The target is a putative zinc ribbon domain-containing protein, and its sequence, which may be one domain of the whole, is: MVQKTICQSCGTPIVSEEEFGTNADGSLNYEYCRKCFQNGKFTEPNITMEEMIKKVATEMIEIEKIPSKYAYKIAREYIPELKRWRSGPKS
The starting binder is a nanobody, numbered like the target straight along its chain: QVQLQESGGGLVQPGGSLRLSCAASGSTSLIFEMGWYRQAPGKQRELVAAIRIDGDTRYADSVKGRFTISRDNAKNTVYLQMNSLKPEDTAVYYCTAILYFESDDYWGQGTQVTVSS

A model of the two together, with the target as the first chain:
Amino acid sequence: MVQKTICQSCGTPIVSEEEFGTNADGSLNYEYCRKCFQNGKFTEPNITMEEMIKKVATEMIEIEKIPSKYAYKIAREYIPELKRWRSGPKS
Amino acid sequence: QVQLQESGGGLVQPGGSLRLSCAASGSTSLIFEMGWYRQAPGKQRELVAAIRIDGDTRYADSVKGRFTISRDNAKNTVYLQMNSLKPEDTAVYYCTAILYFESDDYWGQGTQVTVSS
């Protein structure tokens, strides 16, 4: 049974094994979806958090026809908490 | 917090048709995907059909060409048109929803579909 998760880059549910990202060795990455992470690298390595918020909110507005203010409120609330965008410990 | 209400189940003869409906309420603006699973007695639940917010659909091989999933323009209701029904389609059909930012999915109470002479 595939464990259901949300992508830690874009917040999209990952509902099948083919939609998990891939590591450099070709194995599945269980933290990021295929659209965000392939071959051990982010597919959009230079995208900013604000650009990701806009991308996700735009998808919600365009497809779900929800008000722009509400879509951005939700994306701004959830996207910064995802692993890719959180402030982590200094390395 | 999404509630799902199925309707449209029932008894139908082989070769007949049924249309299932599922109305979603609650936090419906976060819905990423809605779909239908079914479970026959003594068998595991299996995906039947799913539709994403972008309109992408997927079907179990056993129902391709016979079943069609669609979504209302209001996006709170999905339908499963079931044509050319066979006794093997007999099962409880569950509506499901998967939301953005949440790893748990939501399930309706199920509606019985029985295909029998």
Everything said here about structure or binding is computed by structure prediction; none of it has been measured.

Round one makes a single edit, F to Y at position 101, in CDR3. The variant's predicted binding to the target falls short of the parent's, so the parent stays. In the parent, F101 lies against the target's G11, I74, Y78 and I79, and its backbone hydrogen-bonds to the backbone of G11. With Y101, the model no longer settles on a dependable placement. Tyrosine keeps the ring but adds a polar hydroxyl, which probably suits these largely nonpolar neighbors less well.

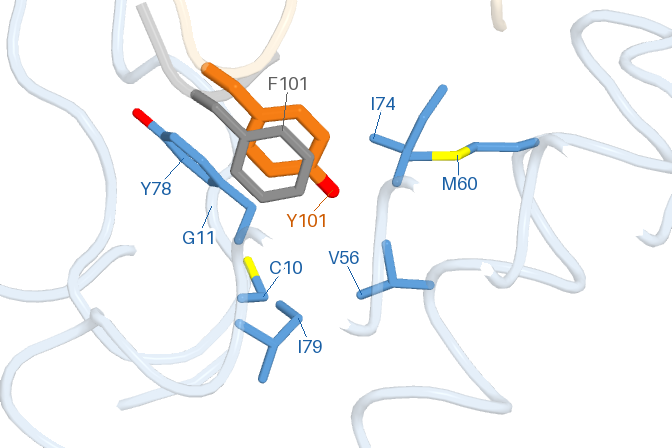
F to Y at position 101, with the old side chain in gray, the new one in orange and target residues including G11, I74, Y78 and I79 in blue. Only one of the repeated predictions is pictured each time, with dashes for its possible hydrogen bonds; a bond that most other predictions lack is treated as absent in the text.

Round two edits D to P at position 105, near the end of CDR3. With P105 in place, the binder is expected to bind the target more readily, and it becomes the new parent. D105 had a salt bridge with the target's K4; P105 makes only slight contact with V2 and K4. Elsewhere, the binder's E33 now meets V15, the R58 side chain hydrogen-bonds to the backbone of V15, and Y100 reaches M60. These gains may outweigh the lost charge pair, though the contacts don't show how the proline brings them about.

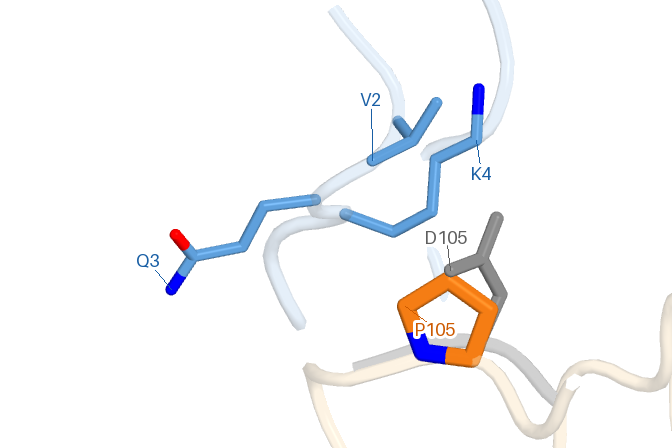
D to P at position 105, shown with the target's V2, Q3 and K4.

Round three makes two edits, S to V at position 29 in CDR1 and S to I at position 103 in CDR3. Against the parent, the pair is predicted to leave a poorer binder, and it is dropped. S29 had rested on the target's I66, while S103 only grazed K4, T5 and I6. Neither new side chain has a reliable position in the model. Both edits swap a small polar residue for a bulkier nonpolar one, but the contacts don't say which does the harm.

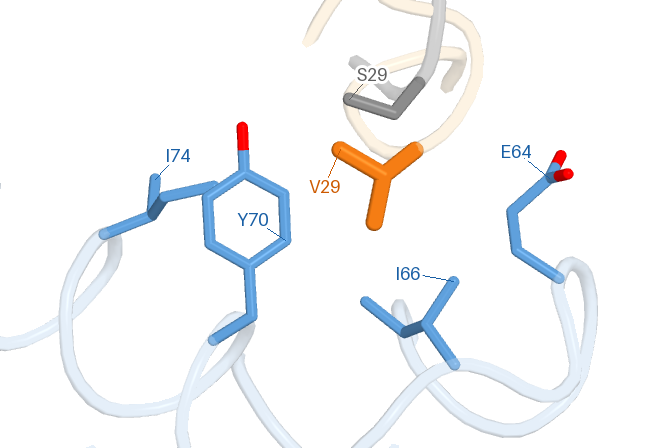
S to V at position 29, shown with the target's E64, I66, Y70 and I74.

Round four pairs R to Y at position 52, in CDR2, with L to M at position 99, in CDR3. Put simply, these edits make a binder that is predicted to hold the target far less tightly, and the parent stands. R52 had formed a salt bridge with the target's E19; L99 had only brushed P13. The variant's interface can't be placed with confidence. Tyrosine carries no positive charge to pair with E19, a likely part of the loss, though the edit at 99 was made alongside it.

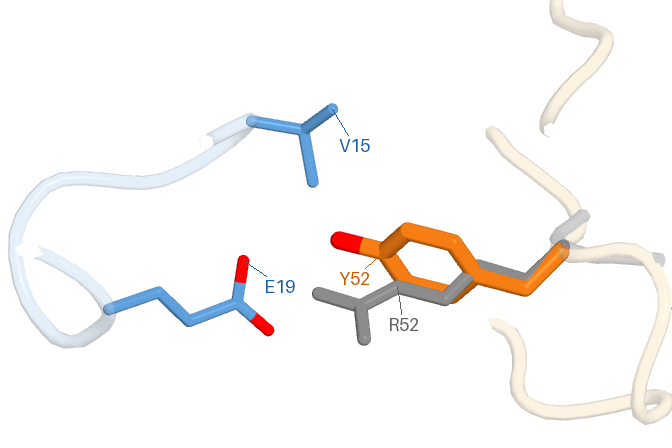
R to Y at position 52, laid onto the earlier design's pose beside the target's V15 and E19.

Round five makes three edits: F to L at position 32 in CDR1, and Y to L at position 100 and S to E at position 103, both in CDR3. The variant's modelled binding falls far below the parent's, and the parent is kept. F32 had covered the target's T12, P13 and V15, Y100 had touched T12 and M60, and S103 had lightly met K4, T5 and I6. The model gives none of the replacements a trustworthy place. Two aromatic rings are lost at once, which may weaken the nonpolar contacts, but the edits can't be separated.

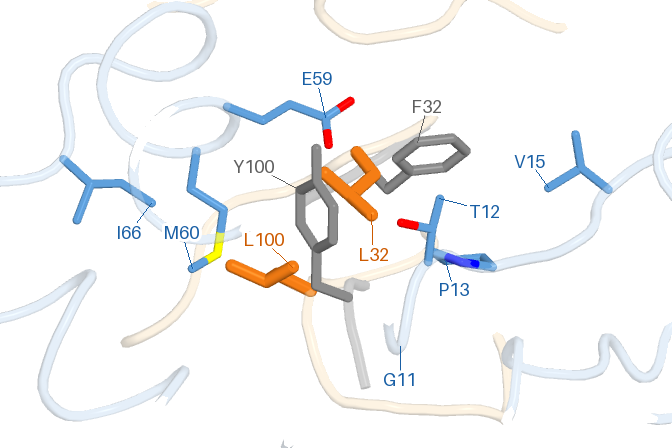
Y to L at position 100 and F to L at position 32, laid onto the earlier design's pose near the target's T12, P13, V15 and M60.

Round six edits D to I at position 56, in CDR2, and Y to K at position 100. With both in place, the binder is expected to bind the target more readily, and this variant becomes the parent. Position 56 has no steady target contact before or after. At 100, lysine keeps the contact with M60, gives up T12 and forms a salt bridge with the target's E64. That opposite-charge pairing may help, even though S29 loses I66, F32 loses T12 and F101 loses I79.

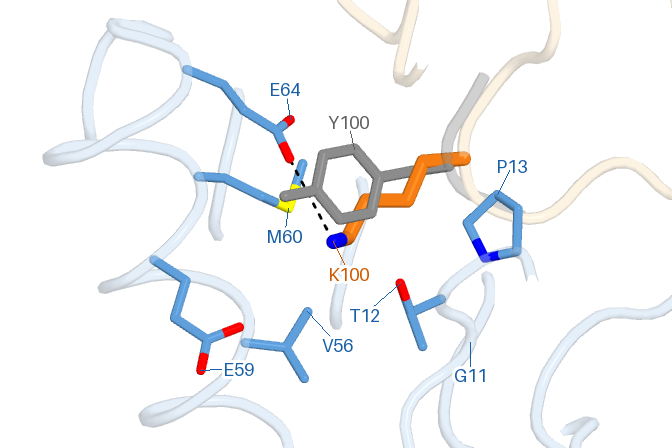
Y to K at position 100, shown with the target's T12, M60 and E64 among its neighbors.

Round seven makes three edits: I to G at position 56, K to Y at position 100 and P to D at position 105. Against the parent, they are predicted to leave a poorer binder, so the parent remains. Y100 returns to the target's T12 and P13 but gives up M60 and the salt bridge with E64. D105 only skims K4, where P105 had rested on V2. F32 regains T12, and position 56 still touches nothing steadily. Losing the charge pair at 100 is a plausible cause, but not an isolated one.

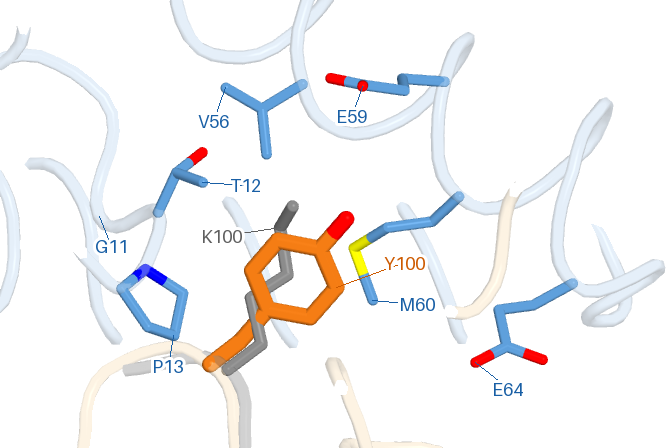
K to Y at position 100, shown with the target's T12, P13, M60 and E64.

Round eight edits E to F at position 33, in CDR1, and D to W at position 54, in CDR2. Put simply, the two make a binder predicted to hold the target far less tightly, and they are not carried forward. E33 had touched the target's V15, while D54 had no steady contact. Afterward, neither aromatic residue can be placed reliably. The old contacts are too few to explain so large a drop.

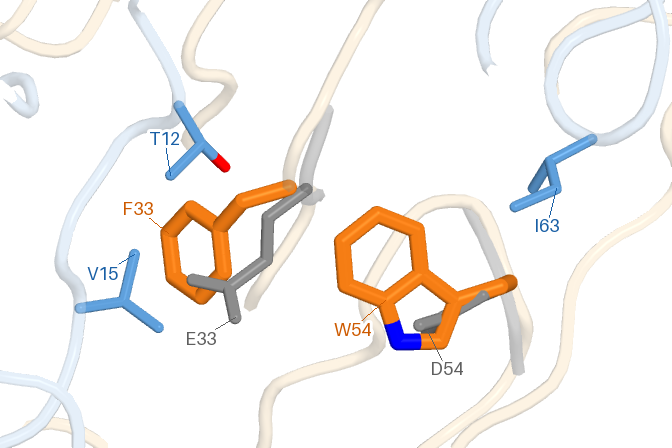
D to W at position 54 and E to F at position 33, laid onto the earlier design's pose near the target's T12, V15 and I63.

Round nine makes three CDR3 edits: F to T at position 101, S to W at position 103 and P to K at position 105. The variant's computed binding is far weaker than the parent's, which stays in place. F101 had lain against G11, M60, I74 and Y78, with its backbone bond to G11; the S103 side chain had hydrogen-bonded to the backbone of K4; P105 had met V2. No dependable interface remains. Threonine is smaller and more polar than phenylalanine, so it probably covers the nonpolar residues poorly, though three edits share the result.

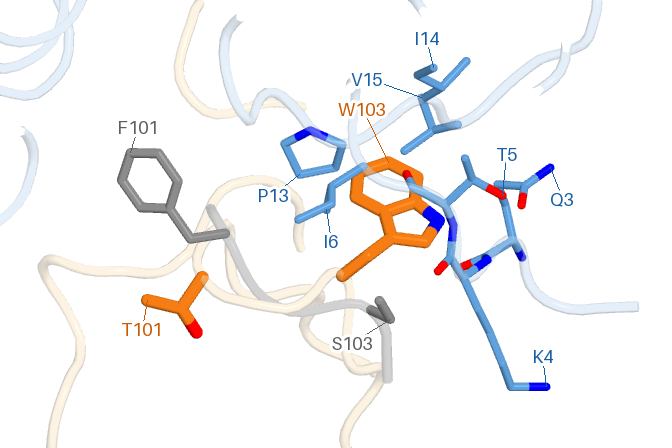
F to T at position 101 and S to W at position 103, laid onto the earlier design's pose near the target's K4, T5, I6 and P13.

Round ten edits S to G at position 29 and L to P at position 30, both in CDR1, and F to L at position 101. With all three, the binder is expected to bind the target much less readily, and the parent holds. S29 had made light contact with the target's E64, I66 and Y70, L30 had rested on I74, and F101 had made the contacts described in the last round. The model can't fix any of the new residues in place. Leucine is nonpolar but lacks the aromatic ring, one possible factor among three.

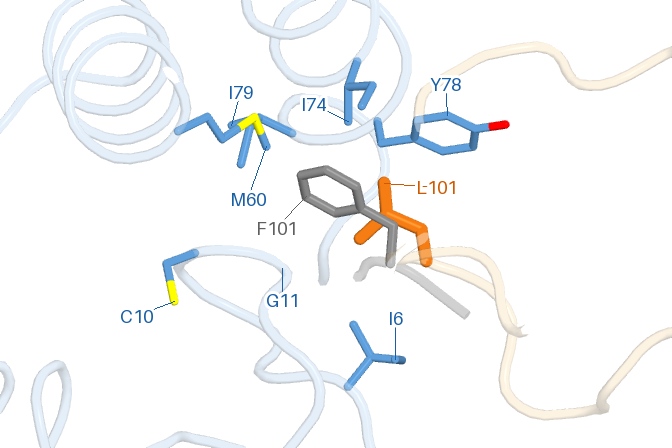
F to L at position 101, shown with the target's G11, M60, I74 and Y78 among its neighbors.

Round eleven makes one edit, F to M at position 32. Against the parent, it is predicted to leave a far poorer binder, and it is set aside. F32 had sat against the target's P13 and V15; M32 has no position the model can support. Since methionine is also nonpolar, the missing aromatic ring is the likelier reason, and here no other edit clouds the comparison.

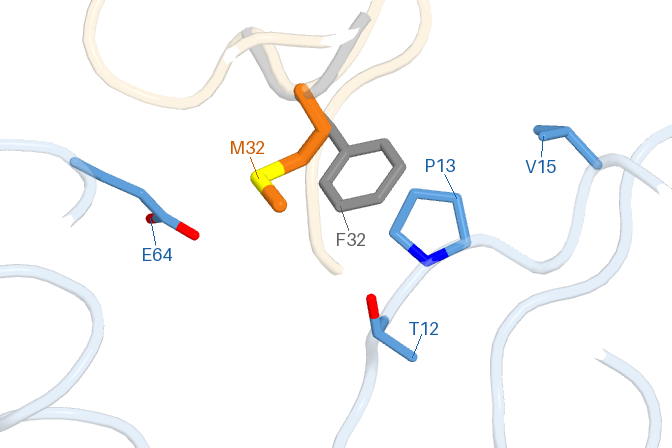
F to M at position 32, shown with the target's T12, P13, V15 and E64.

Round twelve edits S to G at position 29, F to N at position 32 and F to N at position 101. Put simply, this makes a binder predicted to grip the target far less tightly, and the parent is retained. The two phenylalanines had covered P13 and V15 from CDR1, and G11, M60, I74 and Y78 from CDR3. Asparagine is polar and has no ring, so it probably suits neither site, and the model finds no credible interface.

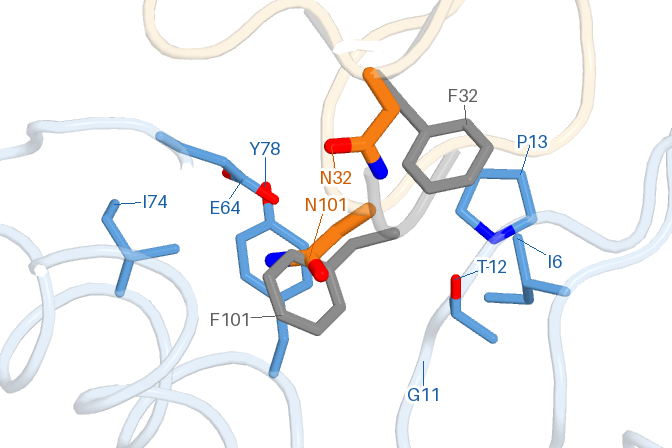
F to N at positions 101 and 32, laid onto the earlier design's pose near the target's G11, P13, I74 and Y78.

Round thirteen makes one edit, K to G at position 100. The variant's predicted binding drops far below the parent's, so K100 stays. Lysine had touched the target's M60 and paired with the charge of E64. Glycine has no side chain to do either, which probably accounts for much of the loss, and the modelled interface is no longer dependable.

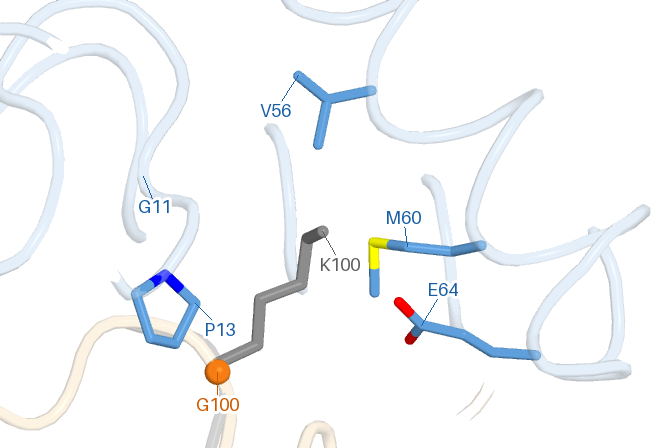
K to G at position 100, laid onto the earlier design's pose near the target's M60 and E64.

Round fourteen edits F to Y at position 32, I to V at position 98 and E to R at position 102, the last two in CDR3. With these in place, the binder is expected to bind the target far more readily, and it becomes the parent. Y32 keeps P13 and V15 and adds T12. V98 keeps P13 and adds Q3 and V15. The backbone of R102 hydrogen-bonds to Q3, the Y37 side chain to the backbone of M1, and the backbone of S103 to that of T5. The wider contact probably helps, but no single edit can claim the gain.

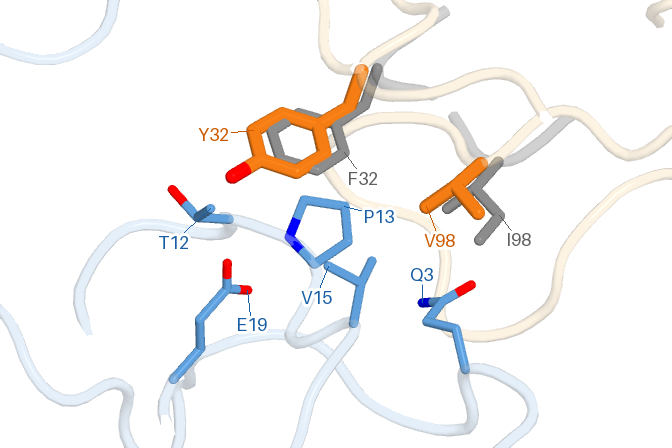
F to Y at position 32 and I to V at position 98, shown with the target's Q3, T12, P13 and V15.

Round fifteen edits S to E at position 29, F to L at position 101 and D to N at position 104, in CDR3. Against the parent, the trio is predicted to leave a far poorer binder, and it is rejected. E29 keeps I66 and Y70 and adds a hydrogen bond with Y70. L101 keeps its backbone bond to G11 and its contact with Y78, but loses M60 and I74. N104 gives up a faint contact with Q3. Y37 also loses M1, K100 loses M60, and V98 trades Q3 for K4. The smaller, ringless leucine may explain part of this.

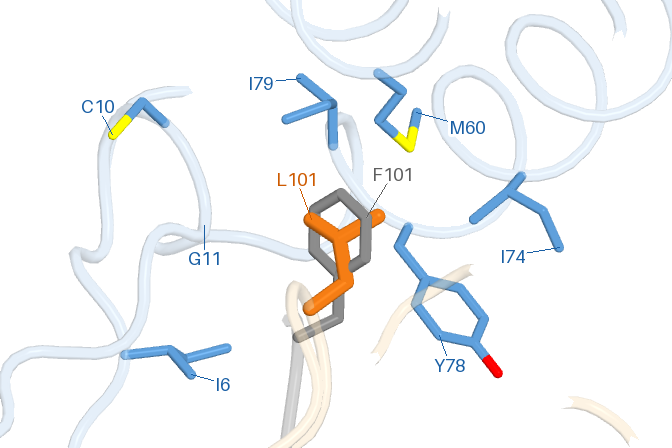
F to L at position 101, shown with the target's G11, M60, I74 and Y78 among its neighbors.

Round sixteen edits Y to N at position 32 and R to Y at position 58, in CDR2. Put simply, the pair makes a binder predicted to hold the target far less tightly, so the parent is unchanged. Y32 had covered T12, P13 and V15, and the R58 side chain had hydrogen-bonded to the backbone of V15. Neither replacement can be placed reliably. Asparagine lacks the aromatic ring, a likely handicap, but the edit at 58 may matter as much.

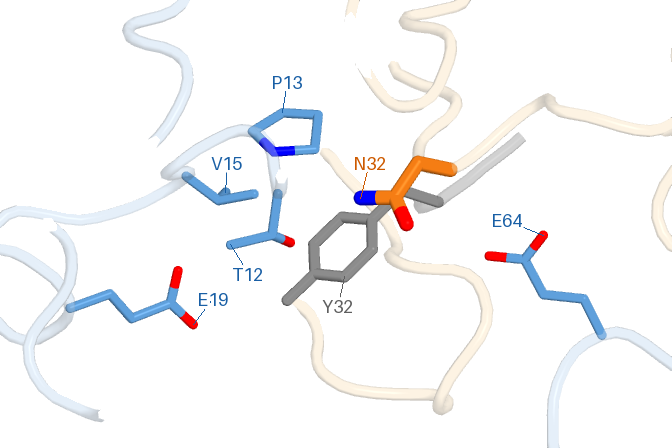
Y to N at position 32, shown with the target's T12, P13, V15 and E19 among its neighbors.

The best design overall is the one from round fourteen, predicted to bind far better than the starting nanobody: QVQLQESGGGLVQPGGSLRLSCAASGSTSLIYEMGWYRQAPGKQRELVAAIRIDGITRYADSVKGRFTISRDNAKNTVYLQMNSLKPEDTAVYYCTAVLKFRSDPYWGQGTQVTVSS

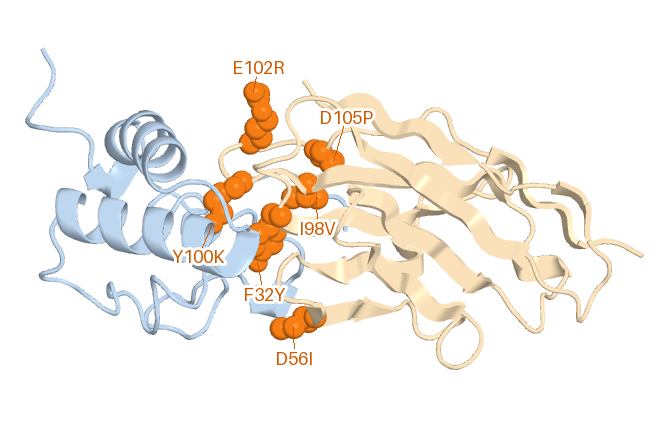
The whole final complex, with the target in pale blue, the binder in pale orange and the side chains that differ from the start as orange spheres.

What this target wants, as far as the predictions go, is first an aromatic, nonpolar side chain at position 101, set against G11, M60, I74 and Y78. Every replacement tried there (Y, T, L and N) is predicted to be worse, though only Y was tested alone. Position 32 favors an aromatic ring over T12, P13 and V15: F and Y both serve, M fails on its own, and L and N fail in company.

Position 100 favors lysine, which can reach M60 and pair with E64; glycine alone is costly there, and tyrosine appears weaker, though never in isolation. Keeping R52 opposite E19 and R58 beside V15 also looks wise, with the caution that each was replaced only alongside another edit. Proline at 105 is favored over aspartate, despite the salt bridge it gives up. Valine at 98 and arginine at 102 arrive with the largest gain, their separate shares unknown.

The predictions advise against polar or ringless residues at 32 and 101, and offer no support for bulky or charged replacements of S103, whose I, E and W variants all fail in combination.